# Designing a Nanobody Against a YcgL Domain-Containing Protein

The target is the YcgL domain-containing protein from Idiomarinaceae; the sequence shown may be one domain of it.

Target sequence: MLVRILRSPKKADTYLYLPLKAEIDELPEVLQGLFTPEQLVTKLSITPERQLARISGVKLLEHLNTEGYYLQVPPPVVSLLRTPE

Starting nanobody (VHH), numbered sequentially along the chain shown: EVQLVESGGGLVQPGGSLRLSCTASGMILRIIAMGWYRQAPGNQRELAATIINDILTIYADSVKGRFTISRDKNTVYLQMNSLKPEDTAVYYCHLLSRIGRFDRPTYWGQGTQVTVSS

Computed backbone of the complex, before any changes:
């Protein structure tokens, strides 16, 4: 599956993965506002075997096929400051 | 039938706090977004705060740092601190659900009044 990755101009380290041909206006309105104007990071061909930094190709394709997008955000700063148990 | 029941509104002094809650009931397959919109008299309904995909919080600029949204299952909460008279509005619970990839029905609560006045 061909995918495009957008970066939010309004929220740091926030990315949106879409099927290449998907239109941003098909998304919930609040997501459209976060990714307008569109800032393309890259286009990728995604296969189940592909490993991305924070998600596997299998999981990414699952999100894209069921929801039509994948929203990636940074982990909460509070979680990074806590000692793991 | 999906229904949204809001509570927690009322009258409060400037600088005070209120906590709104909204519980969704009925057949809800998947929640895409759950949050709060508000409408002051003579104004259009505007976003106050929402949680998208249970991971991304969005706040209107006018409430950032003062309001905190959280969700537990089918209930969304809005903690409103440092309230100002400008926050006076009817607050509507908003639910965006998904029943198919392109079928995303929207639901609204009946609204709860928040009044900030000395």
């Amino acid at each position: 599956m061909l995918v495009r990755i957008l970066r939010s101009p309004k929220k740091a380290d926030t990315y949106l993965y879409l099927p290449l041909k998907a239109e941003i206006d098909e998304l919930p309105e609040v997501l459209q506002g976060l990714f307008t104007p569109e800032q393309l990071v890259t286009k990728l061909s995604i296969t189940p075997e592909r490993q991305l930094a924070r998600i596997s190709g299998v999981k990414l394709l699952e999100h894209l096929n069921t929801e039509g997008y994948y929203l990636q955000v940074p982990p909460p700063v509070v979680s990074l400051l806590r000692t793991p148990e | 039938e999906v229904q949204l029941v809001e509570s927690g509104g009322g009258l409060v002094q400037p600088g005070g706090s209120l906590r709104l809650s909204c519980t969704a009931s009925g057949m809800i397959l998947r929640i895409i977004a759950m949050g709060w919109y508000r409408q002051a008299p003579g104004n259009q309904r505007e976003l106050a705060a929402t949680i998208i995909n249970d991971i991304l919080t969005i706040y209107a600029d006018s409430v950032k740092g003062r309001f905190t949204i959280s969700r537990d299952k089918n209930t969304v909460y809005l903690q409103m601190n440092s309230l100002k008279p400008e926050d006076t509005a009817v607050y509507y619970c908003h639910l965006l659900s998904r029943i198919g990839r392109f079928d995303r029905p929207t639901y609204w609560g009946q609204g709860t009044q928040v009044t900030v006045s000395s």

Everything below is an in silico prediction: the structures and the binding outcomes alike are computed by a model, not measured.

## 1. Mutant p.Ile55Phe + p.Arg104Gly

Status of p.Ile55Phe + p.Arg104Gly: predicted affinity is diminished versus the current lead, which here is the starting design. Position 55 lies in CDR2 and position 104 in CDR3.

The model does not settle on a confident placement for the starting design, nor for this mutant, so no contacts can be compared. The first substitution enlarges a hydrophobic side chain; the second removes a long, positively charged one altogether. Nothing in the modelled structures explains the loss or divides it between the two. The starting design remains the current lead.

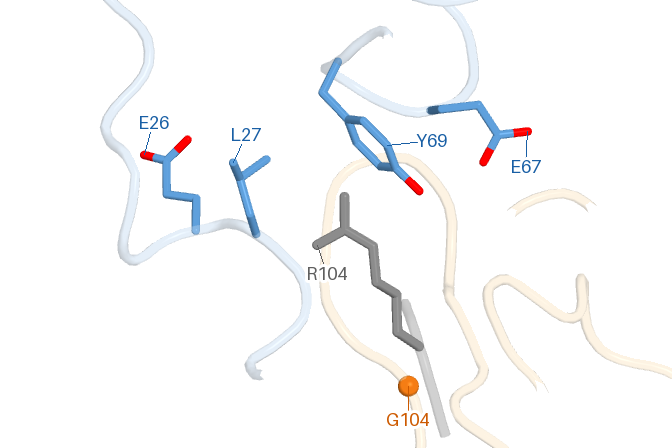
Close-up of p.Arg104Gly near target residues Glu26, Leu27, Glu67 and Tyr69, with the old side chain in gray, the new one in orange and the target's residues in blue. Here and below, any dashes link polar atoms that lie close in one sampled model; the text goes by what most predictions agree on, which may be fewer bonds.

## 2. Mutant p.Phe102Leu + p.Arg104Phe

Assessed p.Phe102Leu + p.Arg104Phe; the binder is predicted to outperform the current lead. Both substitutions fall in CDR3.

A confident interface now appears. Binder Leu102 rests against target Glu26 and Gly68, and its backbone hydrogen-bonds with the backbone of Glu67. Binder Phe104 lies against target Leu27, Pro28 and Tyr69. A likely reason for the gain is that an aromatic side chain suits this largely hydrophobic patch better than a charged arginine, though the two substitutions arrive together and their shares cannot be separated. Both are carried forward in the new current lead.

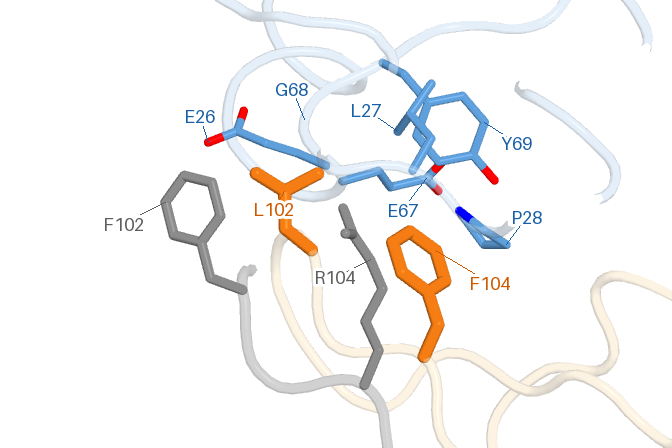
Close-up of p.Arg104Phe and p.Phe102Leu with target residues Glu26, Leu27, Pro28, Glu67, Gly68 and Tyr69.

## 3. Mutant p.Asp54Glu + p.Arg98Phe

With p.Asp54Glu + p.Arg98Phe applied, binding to the target is presumably maintained, at about the level of the current lead.

Position 54, in CDR2, has no steady contact with the target before or after, and its negative charge is kept. Position 98, in CDR3, changes more. Arg98 forms a salt bridge with target Glu67 and packs against it; Phe98 gives up the salt bridge but packs on both Thr66 and Glu67. The wider packing may offset the lost charge pairing. Neither substitution is carried forward.

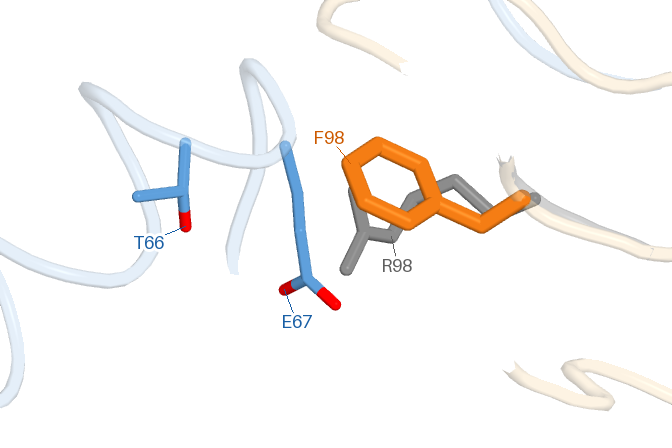
Close-up of p.Arg98Phe beside target residues Thr66 and Glu67.

## 4. Mutant p.Thr50Ser + p.Asn53Lys

Once the p.Thr50Ser + p.Asn53Lys variant is considered, binding to the target is expected to decrease greatly relative to the current lead.

Both positions are in CDR2, and both make only marginal contact in the lead: Thr50 with target Val30, Asn53 with target Leu71. In the mutant, the confident placement is gone. Serine is slightly smaller than threonine and lacks its methyl group, while lysine brings length and a positive charge. That charge may be unwelcome near hydrophobic Leu71, but such light contacts do not account for so large a loss. The current lead stands.

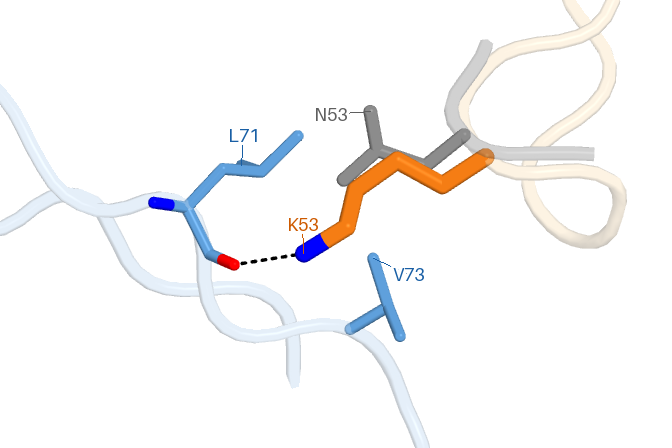
Close-up of p.Asn53Lys near target residues Leu71 and Val73.

## 5. Mutant p.Ile32Tyr + p.Ile52Thr

The outcome of p.Ile32Tyr + p.Ile52Thr for engagement of the target is predicted to be a large loss.

In the lead, Ile32 of CDR1 grazes target Tyr69, whereas Ile52 of CDR2 packs firmly on target Val30 and Leu31. The mutant has no confident interface in which to trace either position. Threonine is smaller and more polar than isoleucine, so it is probably a poorer partner for the hydrophobic pair Val30 and Leu31. The bulkier, more polar Tyr32 may contribute too, and the pairing leaves that open. The lead is kept as it was.

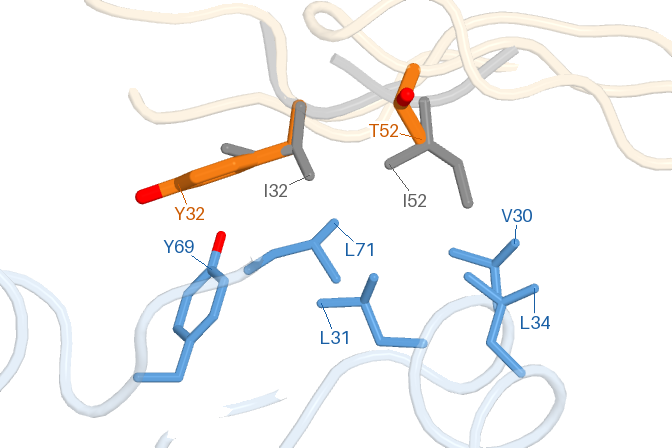
Close-up of p.Ile52Thr and p.Ile32Tyr, laid onto the earlier design's pose, with target residues Val30, Leu31, Leu34, Tyr69 and Leu71.

## 6. Mutant p.Leu56Gly + p.Gly100Ser

Status of p.Leu56Gly + p.Gly100Ser: predicted affinity is strongly diminished versus the current lead.

Leu56, in CDR2, lightly touches target Thr14 and Leu34. Gly100, in CDR3, has a similarly slight contact with target Thr66. Neither contact can be followed into the mutant, whose placement is not confident. Glycine has no side chain to offer Leu34, which probably costs some hydrophobic contact. Still, the contacts in the lead are too weak to explain the size of the drop, and the part played by Ser100 is unresolved. Neither substitution is retained.

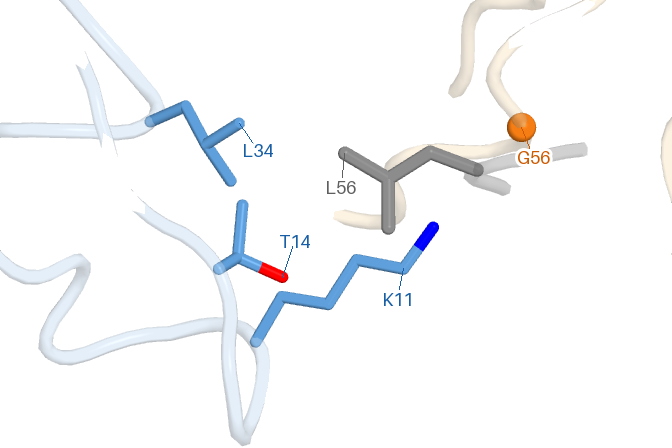
Close-up of p.Leu56Gly near target residues Lys11, Thr14 and Leu34.

## 7. Mutant p.Ile52Ser + p.Leu102Phe

Assessed p.Ile52Ser + p.Leu102Phe; the binder is predicted to underperform the current lead by a wide margin.

Ile52 is again the CDR2 residue packed on target Val30 and Leu31. Leu102 is the CDR3 residue that meets target Glu26 and Gly68 and shares a backbone-to-backbone hydrogen bond with Glu67. With both replaced, no confident interface remains. Serine is small and polar, so it likely serves the hydrophobic Val30 and Leu31 poorly, as threonine may have done. Phe102 restores the starting residue, and its share of the loss cannot be isolated. The current lead does not change.

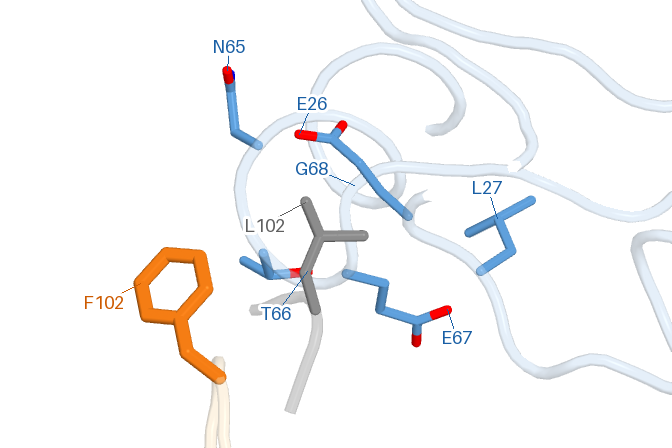
Close-up of p.Leu102Phe, laid onto the earlier design's pose, with target residues Glu26, Leu27, Asn65, Thr66, Glu67 and Gly68.

## 8. Mutant p.Arg30Phe + p.Phe104Ala

With p.Arg30Phe + p.Phe104Ala applied, binding to the target is presumably much reduced.

Arg30, in CDR1, forms a salt bridge with target Glu67. Phe104, in CDR3, covers target Leu27, Pro28 and Tyr69. The mutant keeps no confident contact at either site. Phenylalanine cannot pair with the glutamate's charge, and alanine is too small to replace an aromatic ring, so both changes plausibly hurt. Which one matters more is unknown. Arg30 and Phe104 stay in the lead.

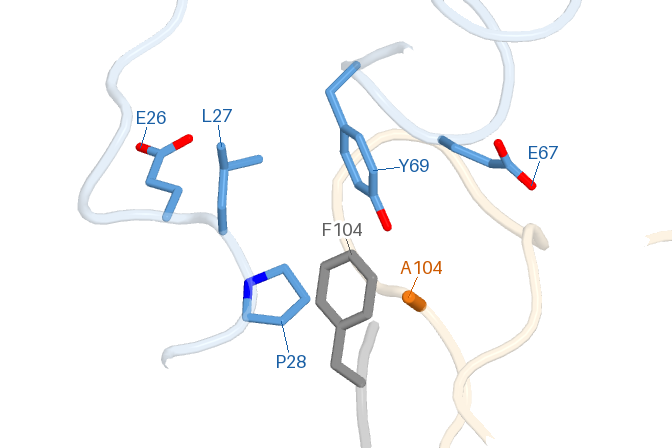
Close-up of p.Phe104Ala with target residues Glu26, Leu27, Pro28, Glu67 and Tyr69.

## 9. Mutant p.Thr57Val + p.Leu102Met

Once the p.Thr57Val + p.Leu102Met variant is considered, binding to the target is expected to decrease relative to the current lead.

Thr57, in CDR2, hydrogen-bonds through its backbone to target Lys11. Leu102 holds its place by target Glu26, Glu67 and Gly68. No confident interface survives in the mutant. Valine still has a backbone, and methionine is still hydrophobic, so basic chemistry does not single out a culprit, and the contacts do not explain the result. The lead keeps Thr57 and Leu102.

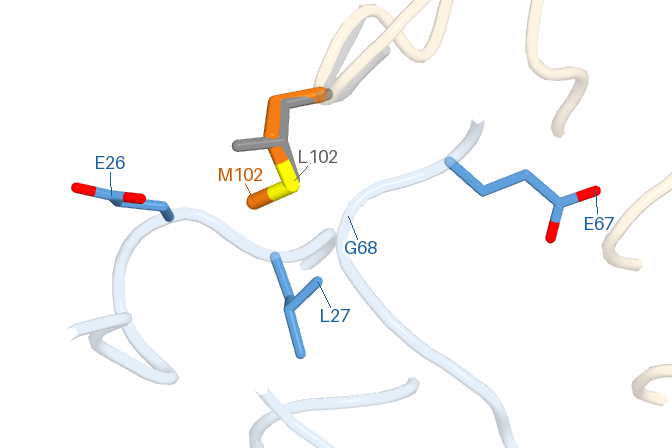
Close-up of p.Leu102Met with target residues Glu26, Leu27, Glu67 and Gly68.

## 10. Mutant p.Leu96Val + p.Arg98Gln

The outcome of p.Leu96Val + p.Arg98Gln for engagement of the target is predicted to be a large improvement.

Both substitutions are in CDR3. Val96 packs on target Pro28 just as Leu96 does. Arg98 loses its salt bridge with target Glu67, but the side chain of Gln98 hydrogen-bonds to that residue's backbone and still packs against it. Elsewhere, binder Arg30 now packs on Glu67 as well. Glutamine is uncharged but polar, which probably lets it stay engaged without the salt bridge. These modest changes do not explain so large a gain, nor show which substitution drives it. Both are carried forward in the new current lead.

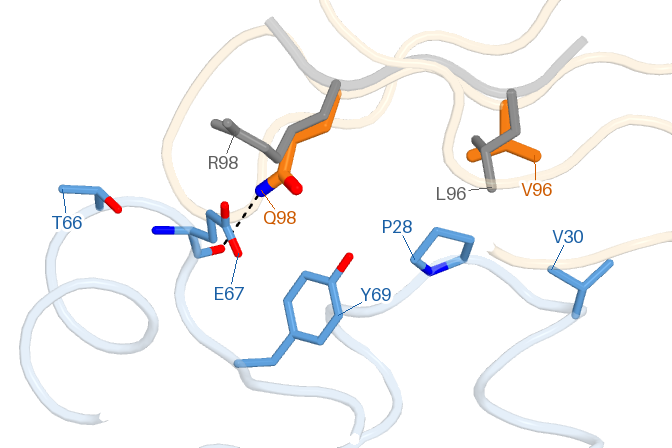
Close-up of p.Arg98Gln and p.Leu96Val with target residues Pro28, Val30, Thr66, Glu67 and Tyr69.

## 11. Mutant p.Ile58Leu + p.Phe104Gly

Status of p.Ile58Leu + p.Phe104Gly: predicted affinity is greatly diminished versus the current lead.

Ile58, in CDR2, packs on target Leu34, and Phe104 packs on target Leu27, Pro28 and Tyr69. Both contacts disappear along with the confident placement. Leucine is close to isoleucine in size and hydrophobicity, whereas glycine removes the aromatic side chain entirely. The second change is therefore the likelier source of the loss, though the pair does not prove it. The lead remains in place.

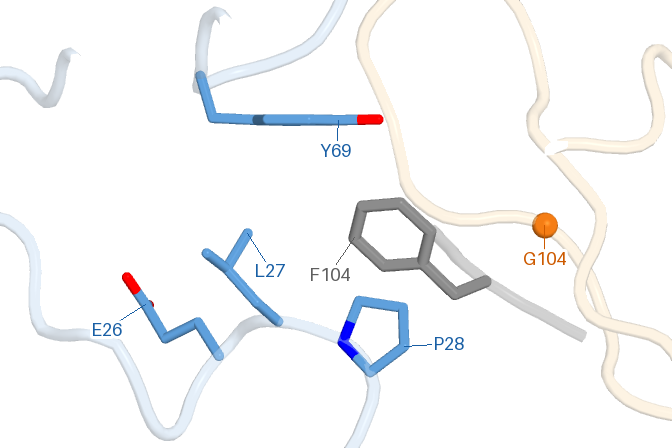
Close-up of p.Phe104Gly, laid onto the earlier design's pose, with target residues Glu26, Leu27, Pro28 and Tyr69.

## 12. Mutant p.Arg30Lys + p.Phe104Met

Assessed p.Arg30Lys + p.Phe104Met; the binder is predicted to underperform the current lead.

This time the interface remains visible. Lys30 keeps the salt bridge with target Glu67 but not the packing that Arg30 has there. Met104 touches the same target residues as Phe104: Leu27, Pro28 and Tyr69. Binder Arg101 also loses a backbone-to-backbone hydrogen bond with target Thr66. Methionine is hydrophobic but not aromatic, so it may fill the patch less favorably even with the same neighbors. The lost packing at position 30 is an equally open explanation. Neither substitution is carried forward.

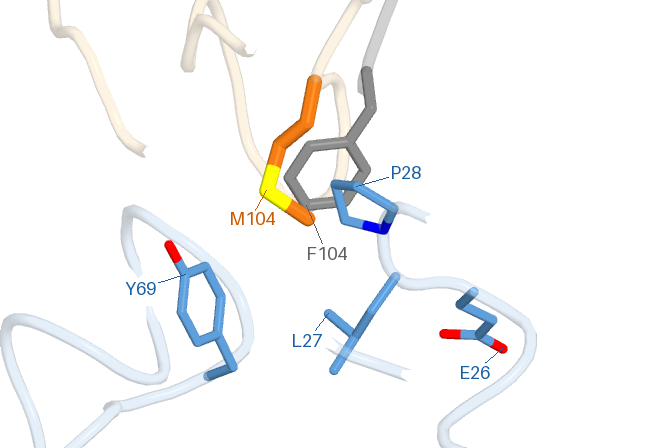
Close-up of p.Phe104Met with target residues Glu26, Leu27, Pro28 and Tyr69.

## 13. Mutant p.Arg30Asn + p.Gln98Asn

With p.Arg30Asn + p.Gln98Asn applied, binding to the target is presumably reduced.

Both positions face target Glu67. Asn30 replaces the salt bridge and packing of Arg30 with a hydrogen bond. Asn98 still packs on Glu67 but loses the hydrogen bond that Gln98 makes to its backbone. Nearby, binder Arg101 loses a hydrogen bond to the backbone of target Asn65 and its packing on Thr66 and Glu67. Asparagine is shorter than either residue it replaces and carries no charge, which probably weakens the hold on this acidic site. The lead keeps Arg30 and Gln98.

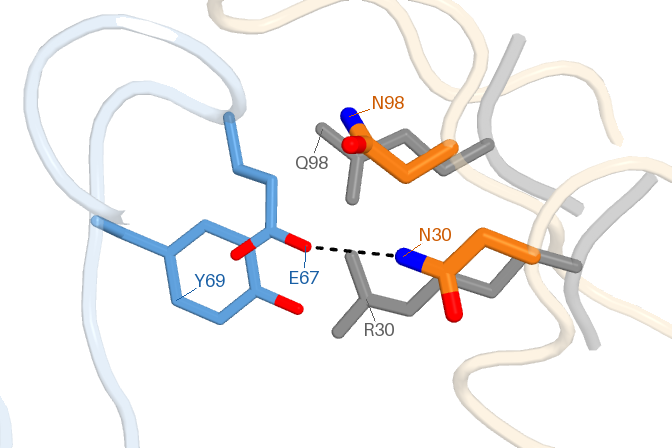
Close-up of p.Gln98Asn and p.Arg30Asn near target residues Glu67 and Tyr69.

## 14. Mutant p.Leu56Tyr + p.Phe104Leu

Once the p.Leu56Tyr + p.Phe104Leu variant is considered, binding to the target is expected to decrease sharply relative to the current lead.

Leu56 packs on target Val73 and Pro74. Tyr56 keeps Val73, loses Pro74, and adds packing on Lys11 and Thr14 with a hydrogen bond to Thr14. Leu104 keeps Pro28 and Tyr69 but loses Leu27. Binder Tyr37 and His94 gain packing on target Glu29 and Val30, while Arg30 loses its packing on Glu67, Ile52 its packing on Val30, and Arg101 a backbone hydrogen bond with Thr66. Leucine's lack of an aromatic ring may explain part of the loss, but Tyr56 could be responsible as well. New contacts evidently do not guarantee a better prediction. The lead is unchanged.

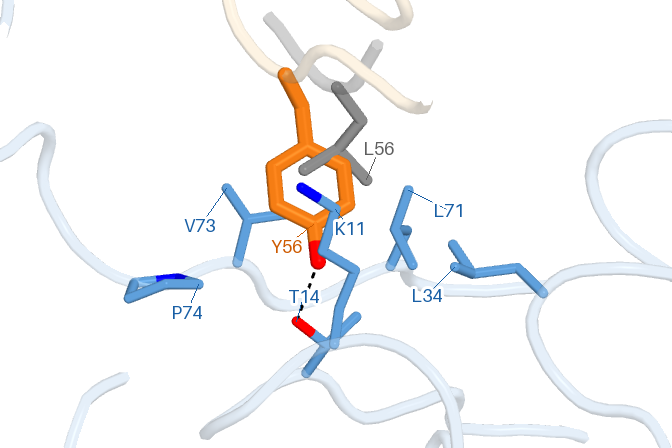
Close-up of p.Leu56Tyr with target residues Lys11, Thr14, Leu34, Leu71, Val73 and Pro74.

## 15. Mutant p.Ile52Val + p.Thr57Glu

The outcome of p.Ile52Val + p.Thr57Glu for engagement of the target is predicted to be essentially no change.

Val52 still packs on target Val30, though no longer on Leu31. Glu57 keeps the backbone hydrogen bond to target Lys11. Valine is only slightly smaller than isoleucine and equally hydrophobic, which may be why this CDR2 position tolerates it. The lead retains Ile52 and Thr57.

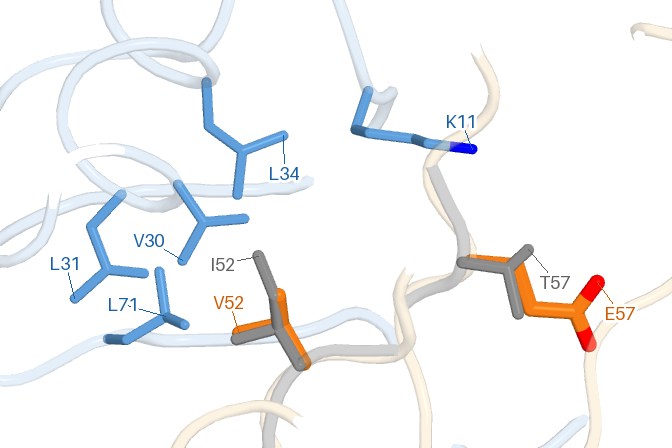
Close-up of p.Ile52Val and p.Thr57Glu with target residues Lys11, Val30, Leu31, Leu34 and Leu71.

## 16. Mutant p.Ile58Asp + p.Ser97Gln

Status of p.Ile58Asp + p.Ser97Gln: predicted affinity is improved over the current lead.

Asp58 keeps the packing on target Leu34 and adds a salt bridge with target Lys10. Position 97, in CDR3, has no steady target contact before or after. Elsewhere, binder Leu56 gains packing on Leu71 and Thr57 gains a hydrogen bond to Lys11, while Arg101 loses its backbone hydrogen bond with Thr66. The opposite charges of Asp58 and Lys10 offer a plausible reason for the gain, although a contribution from Gln97 is not excluded. Both substitutions are carried forward.

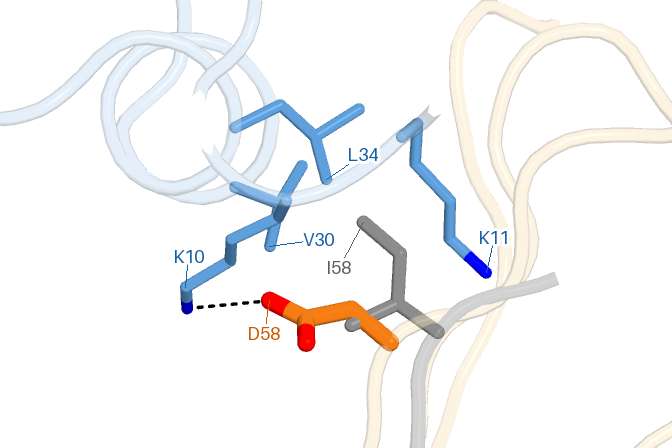
Close-up of p.Ile58Asp with target residues Lys10, Lys11, Val30 and Leu34.

## The final design

The last mutant is the overall best, predicted to bind far better than the starting design and with a confident modelled interface. It carries p.Leu96Val, p.Ser97Gln, p.Arg98Gln, p.Phe102Leu, p.Arg104Phe and p.Ile58Asp.

Final sequence: EVQLVESGGGLVQPGGSLRLSCTASGMILRIIAMGWYRQAPGNQRELAATIINDILTDYADSVKGRFTISRDKNTVYLQMNSLKPEDTAVYYCHLVQQIGRLDFPTYWGQGTQVTVSS

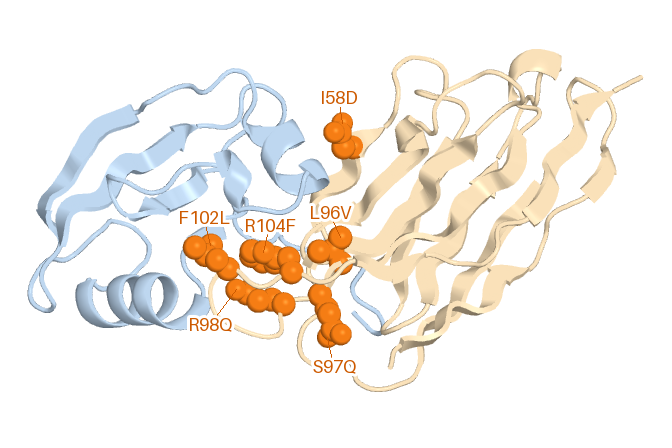
The whole final complex, with the target in pale blue, the binder in pale orange and the side chains that differ from the start as orange spheres.

## What this target wants from a binder

The predictions favor an aromatic residue at position 104, against target Leu27, Pro28 and Tyr69. Phenylalanine is the best found; glycine, alanine, methionine and leucine all accompany losses, though always beside a second substitution. Next to it, leucine is favored at 102, since mutants with phenylalanine or methionine there fare worse, again in pairs.

Around target Glu67, the predictions favor arginine at 30 and glutamine at 98. Phenylalanine, lysine and asparagine at 30 all appear in weaker mutants. At 98, arginine and phenylalanine perform alike, glutamine comes with a large gain and asparagine with a loss, so a salt bridge from this position seems unnecessary.

In CDR2, position 52 calls for a hydrophobic side chain against target Val30 and Leu31: isoleucine or valine serves, while mutants with threonine or serine fall far behind. Leucine is the safest choice at 56, where glycine and tyrosine both accompany large losses. Aspartate at 58 suits target Lys10, and a backbone hydrogen bond from 57 reaches Lys11.

What to avoid, on these predictions, is shrinking Phe104, placing small polar residues at 52, or giving up the positive charge at 30. Because every mutant combines two substitutions, these remain preferences to test one at a time, not settled rules.